Tuning a nanobody against a DUF732 domain

The target is a DUF732 domain-containing protein from the Pseudonocardiaceae, and the sequence used here may be just one domain of it. The site runs along the face of a helix, where small residues lie between larger aromatic and polar ones, and extends onto neighbouring strands and loops.

Target sequence: MSTTTRRLLSACVLASTLFPLVGAPAMADTVTGVYHGSGYSDWGFAIHYARAQAGQRAAADGFAYEDCVETETVIRMFEAHVTWECTRET

Starting design, a 115-residue nanobody: QVQLQESGGGLVQPGGSLRLSCAASGSISSIFSIGWYRQPPGKQREWVATIMSNGGTGYADSVKGRFAISRDNAKNTVYLQMNDLKPEDTAVYYCNALQKRGDSWGQGTQVTVSS

The two are predicted to dock like this:
């Protein structure tokens, strides 16, 4: 008569998974930039001025409008500022 | 300083078209944007459209799909093509140039949309 089979519940070890990259497509190189713009207007046009400044700064580094996303927008009574994050592939 | 001269305004029937021009002269090398603004009779000046140095354009909701802003860098001129004009588009239209040191305004051109 065989007595008692003891089953050890193995603790789940969190395996660090290293995903093999064999056969993965090459990652495209990217260039990024962060650009701030500010504007002032007594007439409520400050946001348009802020965006124009961010756009000029992004253009100076070779970013088109479509490369950029407005990630911050602050509008006060007579001033505004924006932050753009721009990304393009090389 | 930048000088701006608007032209192309006039009287047009509803559903008609006009093209406004804003010719820039003077210290134009660092203009950040050119915008169109309008002042309807008895109302405050309001934004219409902007073209930025990085090629971005923006439009007020009231004119989207009807108006198109463009520029000709060789002529230092920005255009506002206005199609399907309505009586509520009646206004004095101003162009505005934004630079590092601030903005400049033209003297305006009258657009009247009336039967």
């Amino acid at each position: 008569m065989s007595t008692t089979t003891r089953r050890l519940l193995s603790a789940c070890v969190l395996a660090s998974t290293l995903f093999p990259l064999v056969g993965a497509p090459a990652m495209a190189d990217t260039v990024t930039g962060v650009y701030h713009g500010s504007g002032y207007s007594d007439w409520g046009f400050a946001i348009h001025y802020a965006r124009a400044q961010a756009g000029q700064r992004a253009a100076a580094d070779g970013f088109a409008y479509e490369d950029c996303v407005e990630t911050e927008t602050v509008i006060r009574m007579f001033e505004a500022h924006v932050t753009w994050e721009c990304t393009r592939e090389t | 300083q930048v000088q701006l001269q608007e032209s192309g305004g006039g009287l047009v029937q509803p559903g008609g078209s006009l093209r406004l021009s804003c010719a820039a002269s003077g210290s134009i090398s660092s203009i950040f944007s050119i915008g169109w603004y309008r002042q309807p009779p008895g109302k405050q000046r309001e934004w219409v459209a902007t073209i930025m140095s990085n090629g971005g354009t923006g439009y007020a909701d009231s004119v989207k799909g009807r108006f198109a802003i463009s520029r000709d860098n060789a002529k230092n001129t920005v255009y506002l093509q206005m199609n399907d004009l309505k009586p509520e588009d009646t206004a004095v239209y101003y162009c505005n140039a934004l630079q590092k040191r601030g903005d400049s305004w033209g003297q305006g051109t009258q657009v009247t949309v009336s039967s």

Residues are numbered sequentially along each chain, not by an antibody scheme. All structures and outcomes here are computed, not measured, with each mutation's effect inferred from how a predictive model rates the interface.

At the start, the nanobody's framework residues Y37, R45 and W105 gather around target F45, and its W47 meets target H48. CDR3 engages target Y49, while CDR1 and CDR2 cover the helix from R51 to A59, along with nearby Y65 and W84. Each candidate carries one mutation in the template, meaning the best nanobody so far, and is compared with it.

The first candidate is L98I, in CDR3, where the leucine rests against target Y49. Predicted affinity is far lower, and the model cannot place the nanobody with confidence. Isoleucine is just as large and hydrophobic but branches closer to the backbone, which suggests that shape matters here. The starting design remains the template.

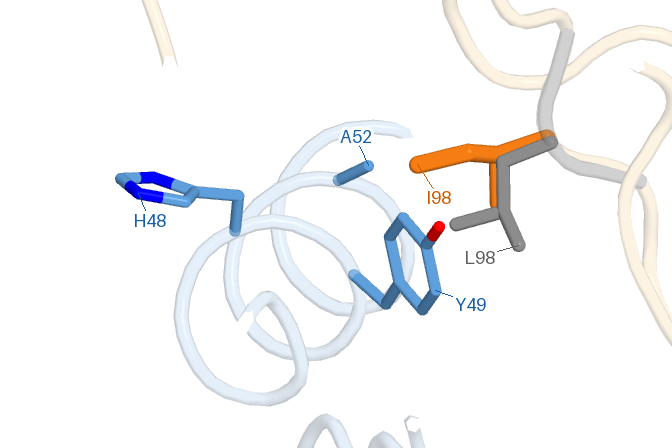
L98I near target H48, Y49 and A52, with the old side chain gray, the new one orange and the target's residues blue. Here and below, any dashes link polar atoms that lie close in one sampled model; the text counts only contacts that most of the models share.

G56L adds a side chain to a CDR2 glycine that only grazes target Y65. This candidate is predicted to bind much worse, with no reliable docking arrangement. Glycine allows backbone angles that other residues disfavor, so leucine may strain the loop or simply crowd it.

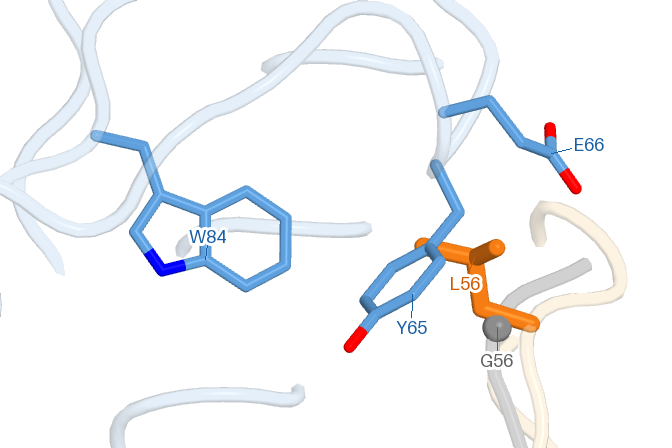
G56L laid onto the template's pose, near target Y65, E66 and W84.

The nanobody's adjacent glycine also has only marginal contact with target Y65, and G55R replaces it with a long, positively charged residue. Predicted affinity is much lower, and the binding mode becomes uncertain. So faint a contact does not explain the loss; the glycine may be needed for the turn of CDR2.

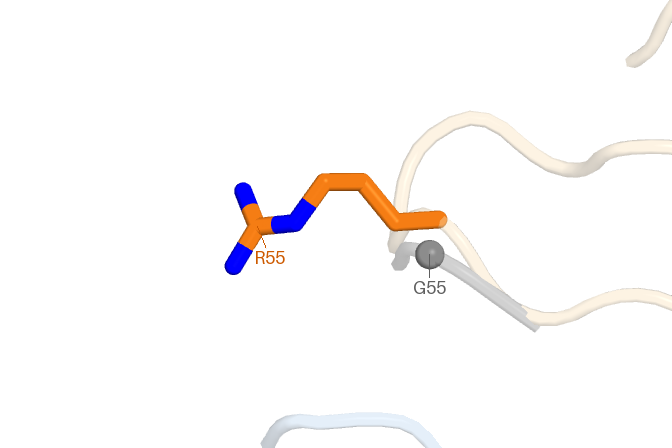
G55R, with no target residue close enough to be drawn.

N54, also in CDR2, lies against target G55, A59 and Y65 and forms a backbone-to-backbone hydrogen bond with Y65. With N54D, the nanobody is predicted to bind far worse and has no dependable placement. Aspartate keeps the outline of asparagine but adds a negative charge, which is probably costly on this largely nonpolar patch.

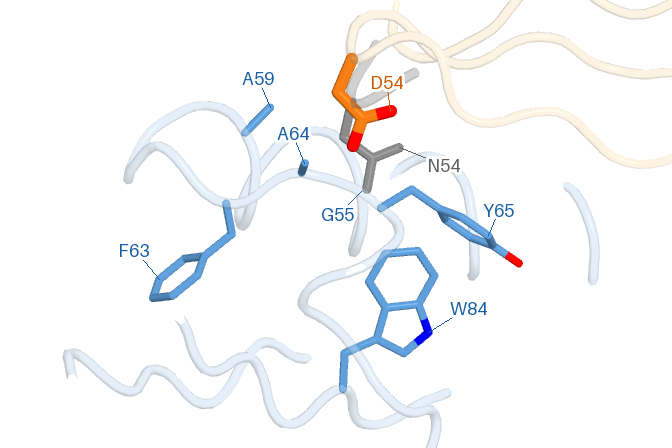
N54D laid onto the template's pose, among target G55, A59, Y65 and W84.

N54L offers the same target residues, G55, A59 and Y65, a hydrocarbon in place of the amide. The result is a much lower predicted affinity and an unresolved binding mode. Leucine's chemistry would seem to suit the patch, so the difficulty may lie in how its forked end fits.

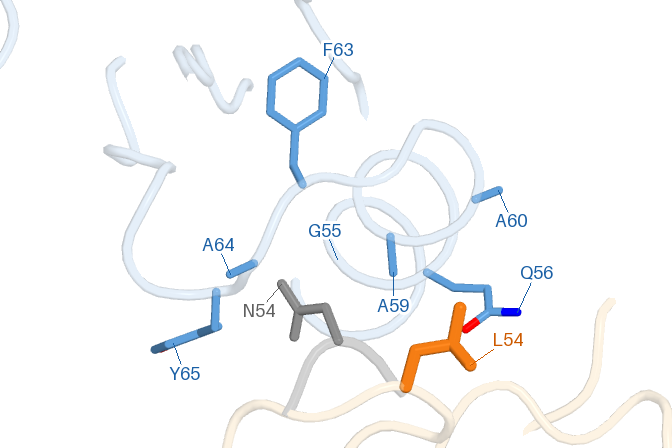
N54L beside target G55, A59, A64 and Y65.

G56I returns to the nanobody glycine at the fringe of target Y65, this time with isoleucine. The candidate is predicted to bind far worse, and the model settles on no convincing complex. Two differently branched side chains give the same outcome, consistent with a need for glycine's flexibility or small size.

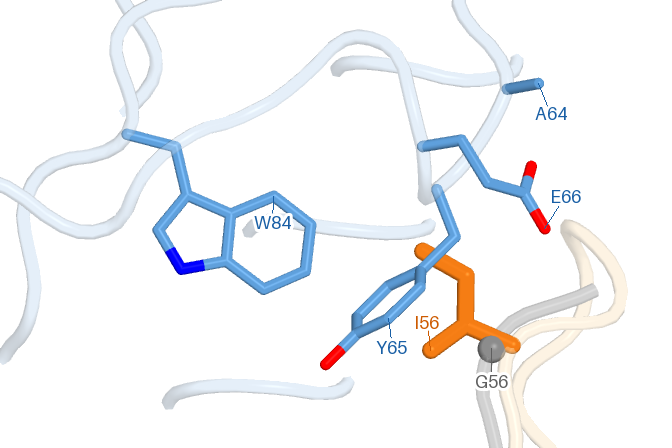
G56I laid onto the template's pose, near target A64, Y65, E66 and W84.

In S53I, the residue replaced is a CDR2 serine that brushes target G55, Q56 and A59. Predicted affinity is far lower, with no trustworthy orientation on the target. The serine sits close to the helix, where a larger side chain may not have room.

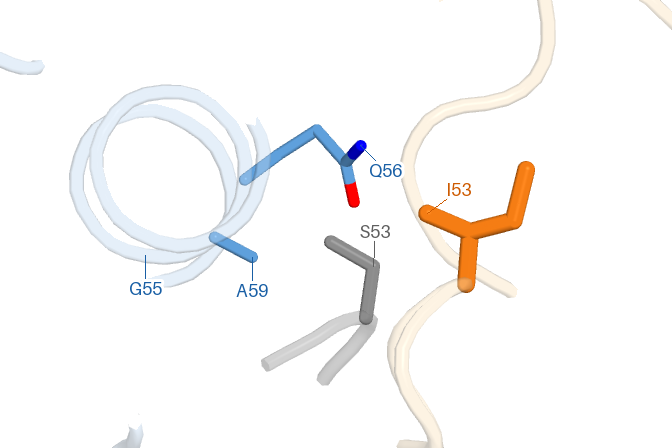
S53I facing target G55, Q56 and A59.

L98F exchanges the CDR3 leucine against target Y49 for an aromatic ring. The nanobody is predicted to bind much worse, and its position is left in doubt. Aromatic rings can pair favorably, but phenylalanine may be too broad and rigid for this space.

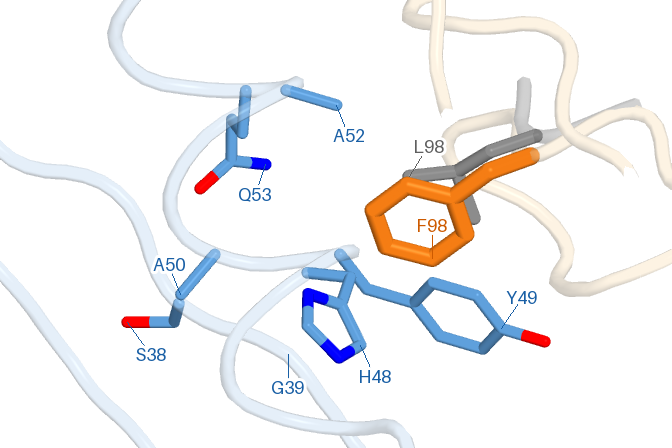
L98F laid onto the template's pose, near target H48, Y49, A52 and Q53.

L98D puts a short acidic residue in place of that same leucine beside target Y49. Here too predicted affinity is far lower, and no credible complex emerges. A charge is likely a poor partner for the face of the ring. Together, the three substitutions suggest that both leucine's shape and its nonpolar character count.

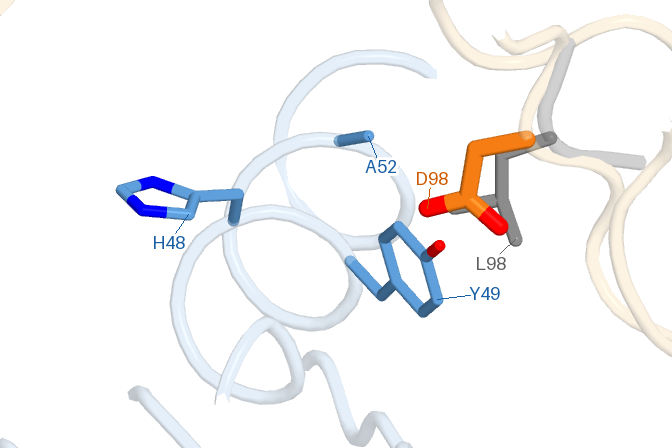
L98D laid onto the template's pose, beside target H48, Y49 and A52.

In CDR1, S33 makes glancing contact with target A52, and S33V makes it bulkier and nonpolar. This nanobody is predicted to bind far worse and cannot be docked with any certainty. Valine might complement an alanine, but there may be too little clearance for its branched side chain.

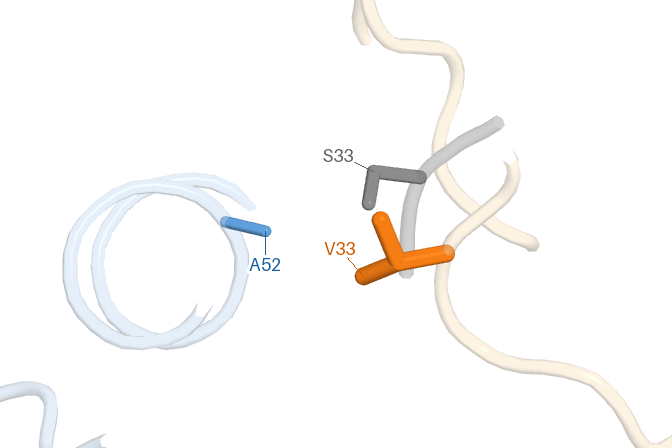
S33V opposite target A52.

S53F places a phenyl ring where the CDR2 serine skims target G55, Q56 and A59. Predicted affinity is much lower, again without a well-defined binding mode. As with isoleucine, the likely problem is bulk against the helix, though loss of the hydroxyl could also contribute.

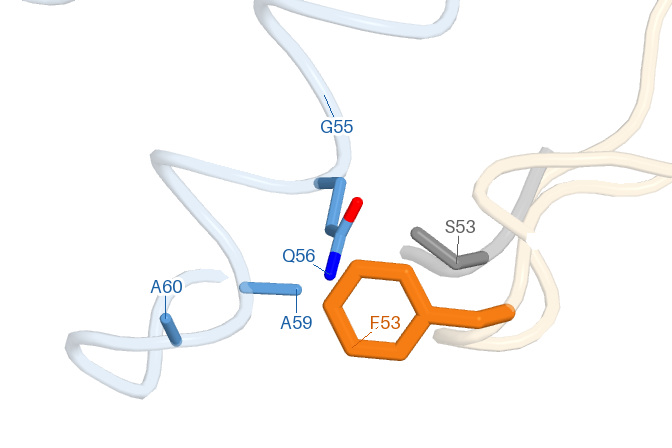
S53F beside target G55, Q56, A59 and A60.

M52 of CDR2 nestles among target R51, A52, Y65 and W84. The conservative mutation M52L is predicted to bind far worse, leaving the model unsure where the nanobody sits. Methionine is unbranched and flexible, and it may reach between these residues in a way that leucine cannot.

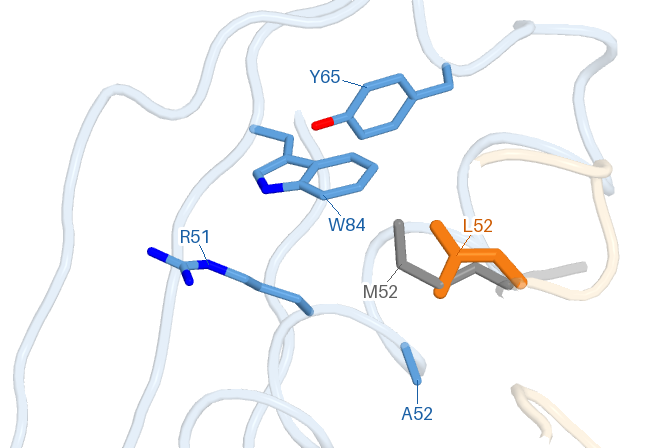
M52L laid onto the template's pose, among target R51, A52, Y65 and W84.

N54S shortens the CDR2 asparagine that contacts target G55, A59 and Y65, while keeping it polar. Predicted affinity is far lower, and no placement is reliable. Serine probably fills too little of the space. None of the candidates so far has displaced the starting template.

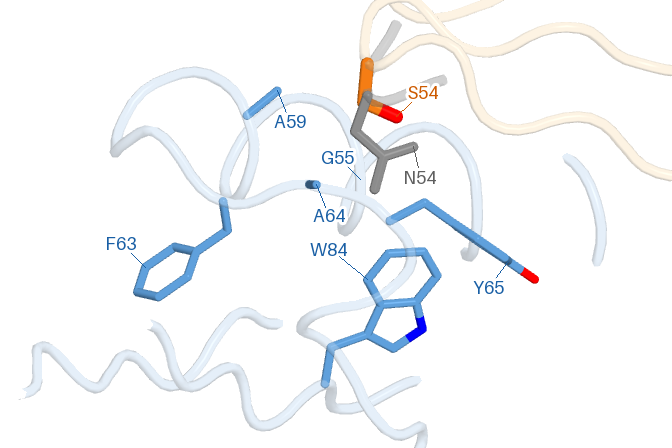
N54S near target G55, A59, Y65 and W84.

F32V removes a CDR1 ring that lies across target A52, Q53 and Q56. The candidate is predicted to bind much worse. Valine still reaches A52 and Q56 but not Q53, and in CDR2, M52 loses its contact with target R51 while N54 no longer nestles against target Y65. These distant losses suggest that valine shifts how the nanobody sits. The template stays as it is.

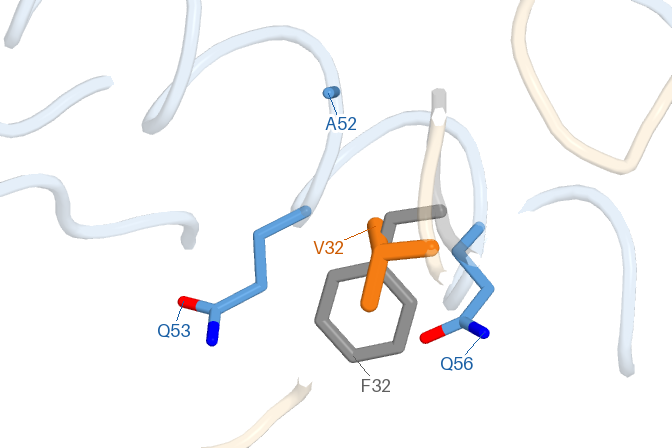
F32V against target A52, Q53 and Q56.

N54I puts isoleucine in place of the asparagine that meets target G55, A59 and Y65 and bonds to the Y65 backbone. Predicted affinity is higher, and this candidate becomes the template. The backbone hydrogen bond is gone, but isoleucine keeps all three neighbours and adds target A58, A64 and W84. It appears to fill a shallow hydrophobic hollow. Since leucine is so unfavorable here, nonpolar character alone is not enough, and branching next to the backbone probably supplies the fit.

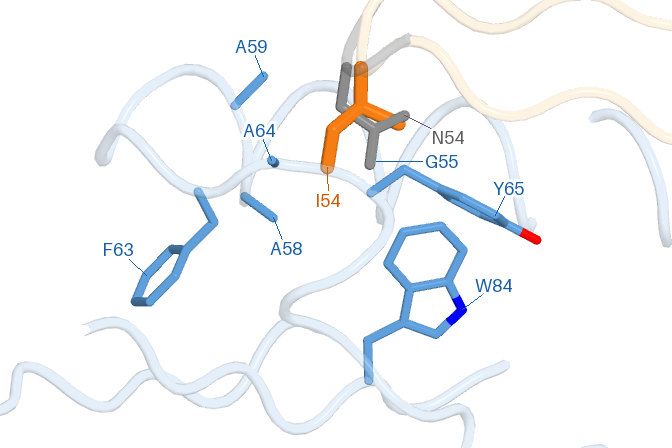
N54I among target G55, A58, A59, A64, Y65 and W84.

On the template carrying N54I, S33G removes the CDR1 side chain that lightly touches target A52. The nanobody is predicted to bind better, so this mutation is also carried forward. The glycine has no steady contact with the target, and the changes appear elsewhere. In CDR3, L98 now reaches target A52, while K100 forms a hydrogen bond with target S38 and a backbone-to-backbone one with target Y40. Nanobody S53 loses a hydrogen bond to target Q56, and N96 no longer presses against target Y49. Removing the serine may let CDR3 settle closer, a reading that also fits the penalty for the larger valine.

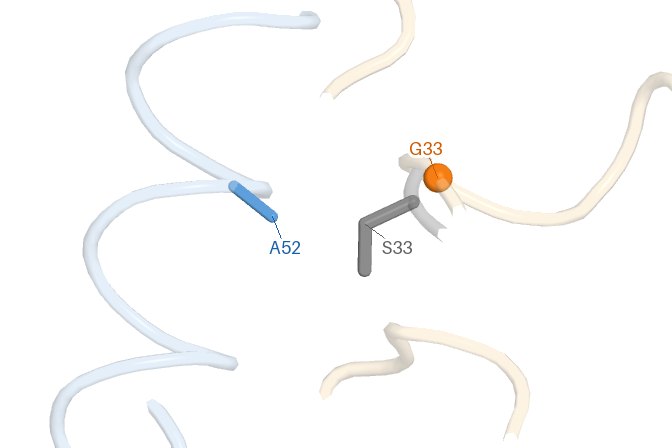
S33G near target A52.

With both mutations in the template, F32A trims the CDR1 ring spanning target A52, Q53 and Q56 to a methyl group. Predicted affinity is about the same, and the template keeps its phenylalanine. Alanine retains A52 and Q56 but loses Q53. Elsewhere, the backbone of nanobody S30 bonds to target Q56, and I54 gains contact with target F63 and a backbone hydrogen bond to target Y65, which may offset the loss. The ring is therefore not essential in this setting. The contrast with F32V could reflect either valine's branching or the different template.

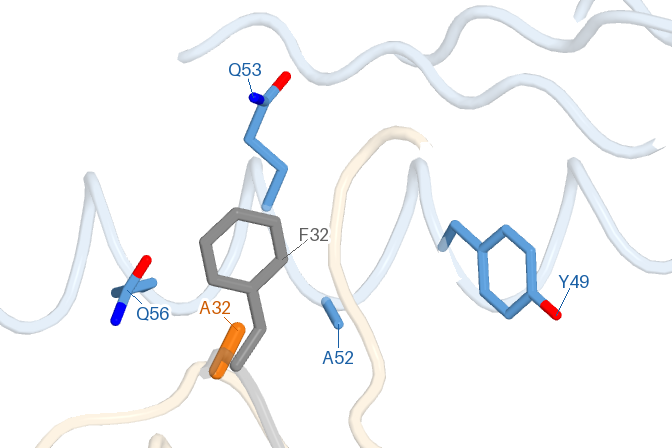
F32A near target Y49, A52, Q53 and Q56.

The best design overall carries N54I and S33G. It is predicted to bind far better than the starting nanobody, and its interface is modelled with confidence.

Final design: QVQLQESGGGLVQPGGSLRLSCAASGSISSIFGIGWYRQPPGKQREWVATIMSIGGTGYADSVKGRFAISRDNAKNTVYLQMNDLKPEDTAVYYCNALQKRGDSWGQGTQVTVSS

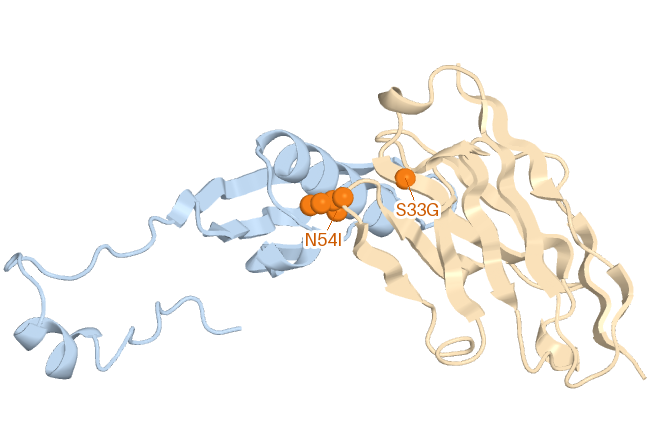
The whole final complex, with the target pale blue, the nanobody pale orange and the side chains that differ from the start as orange spheres.

Against this target, the predictions favor closely fitted nonpolar side chains along the helix. They favor isoleucine at nanobody position 54, against target G55, A59, A64, Y65 and W84; methionine at 52, among target R51, A52, Y65 and W84; and leucine at 98, against target Y49 and A52. Glycine is preferred at 33, apparently to leave room, while position 32 accepts phenylalanine or, in the final background, alanine.

The rest of the modelled interface is untested by mutation. Nanobody Y37, R45, W47 and W105 surround target F45, with R45 and W105 also meeting target W43. In CDR3, N96 and D103 form hydrogen bonds with target Y49, and K100, R101 and D103 extend the contact along target S38 to W43.

The predictions argue against bulky residues at nanobody position 53, large side chains in place of the glycines at 55 and 56, aspartate at 54 or 98, serine at 54, and valine at 32 or 33 in the starting background. They also warn against treating hydrophobic residues as interchangeable, since leucine at 52 or 54 and isoleucine or phenylalanine at 98 each bring a far lower predicted affinity.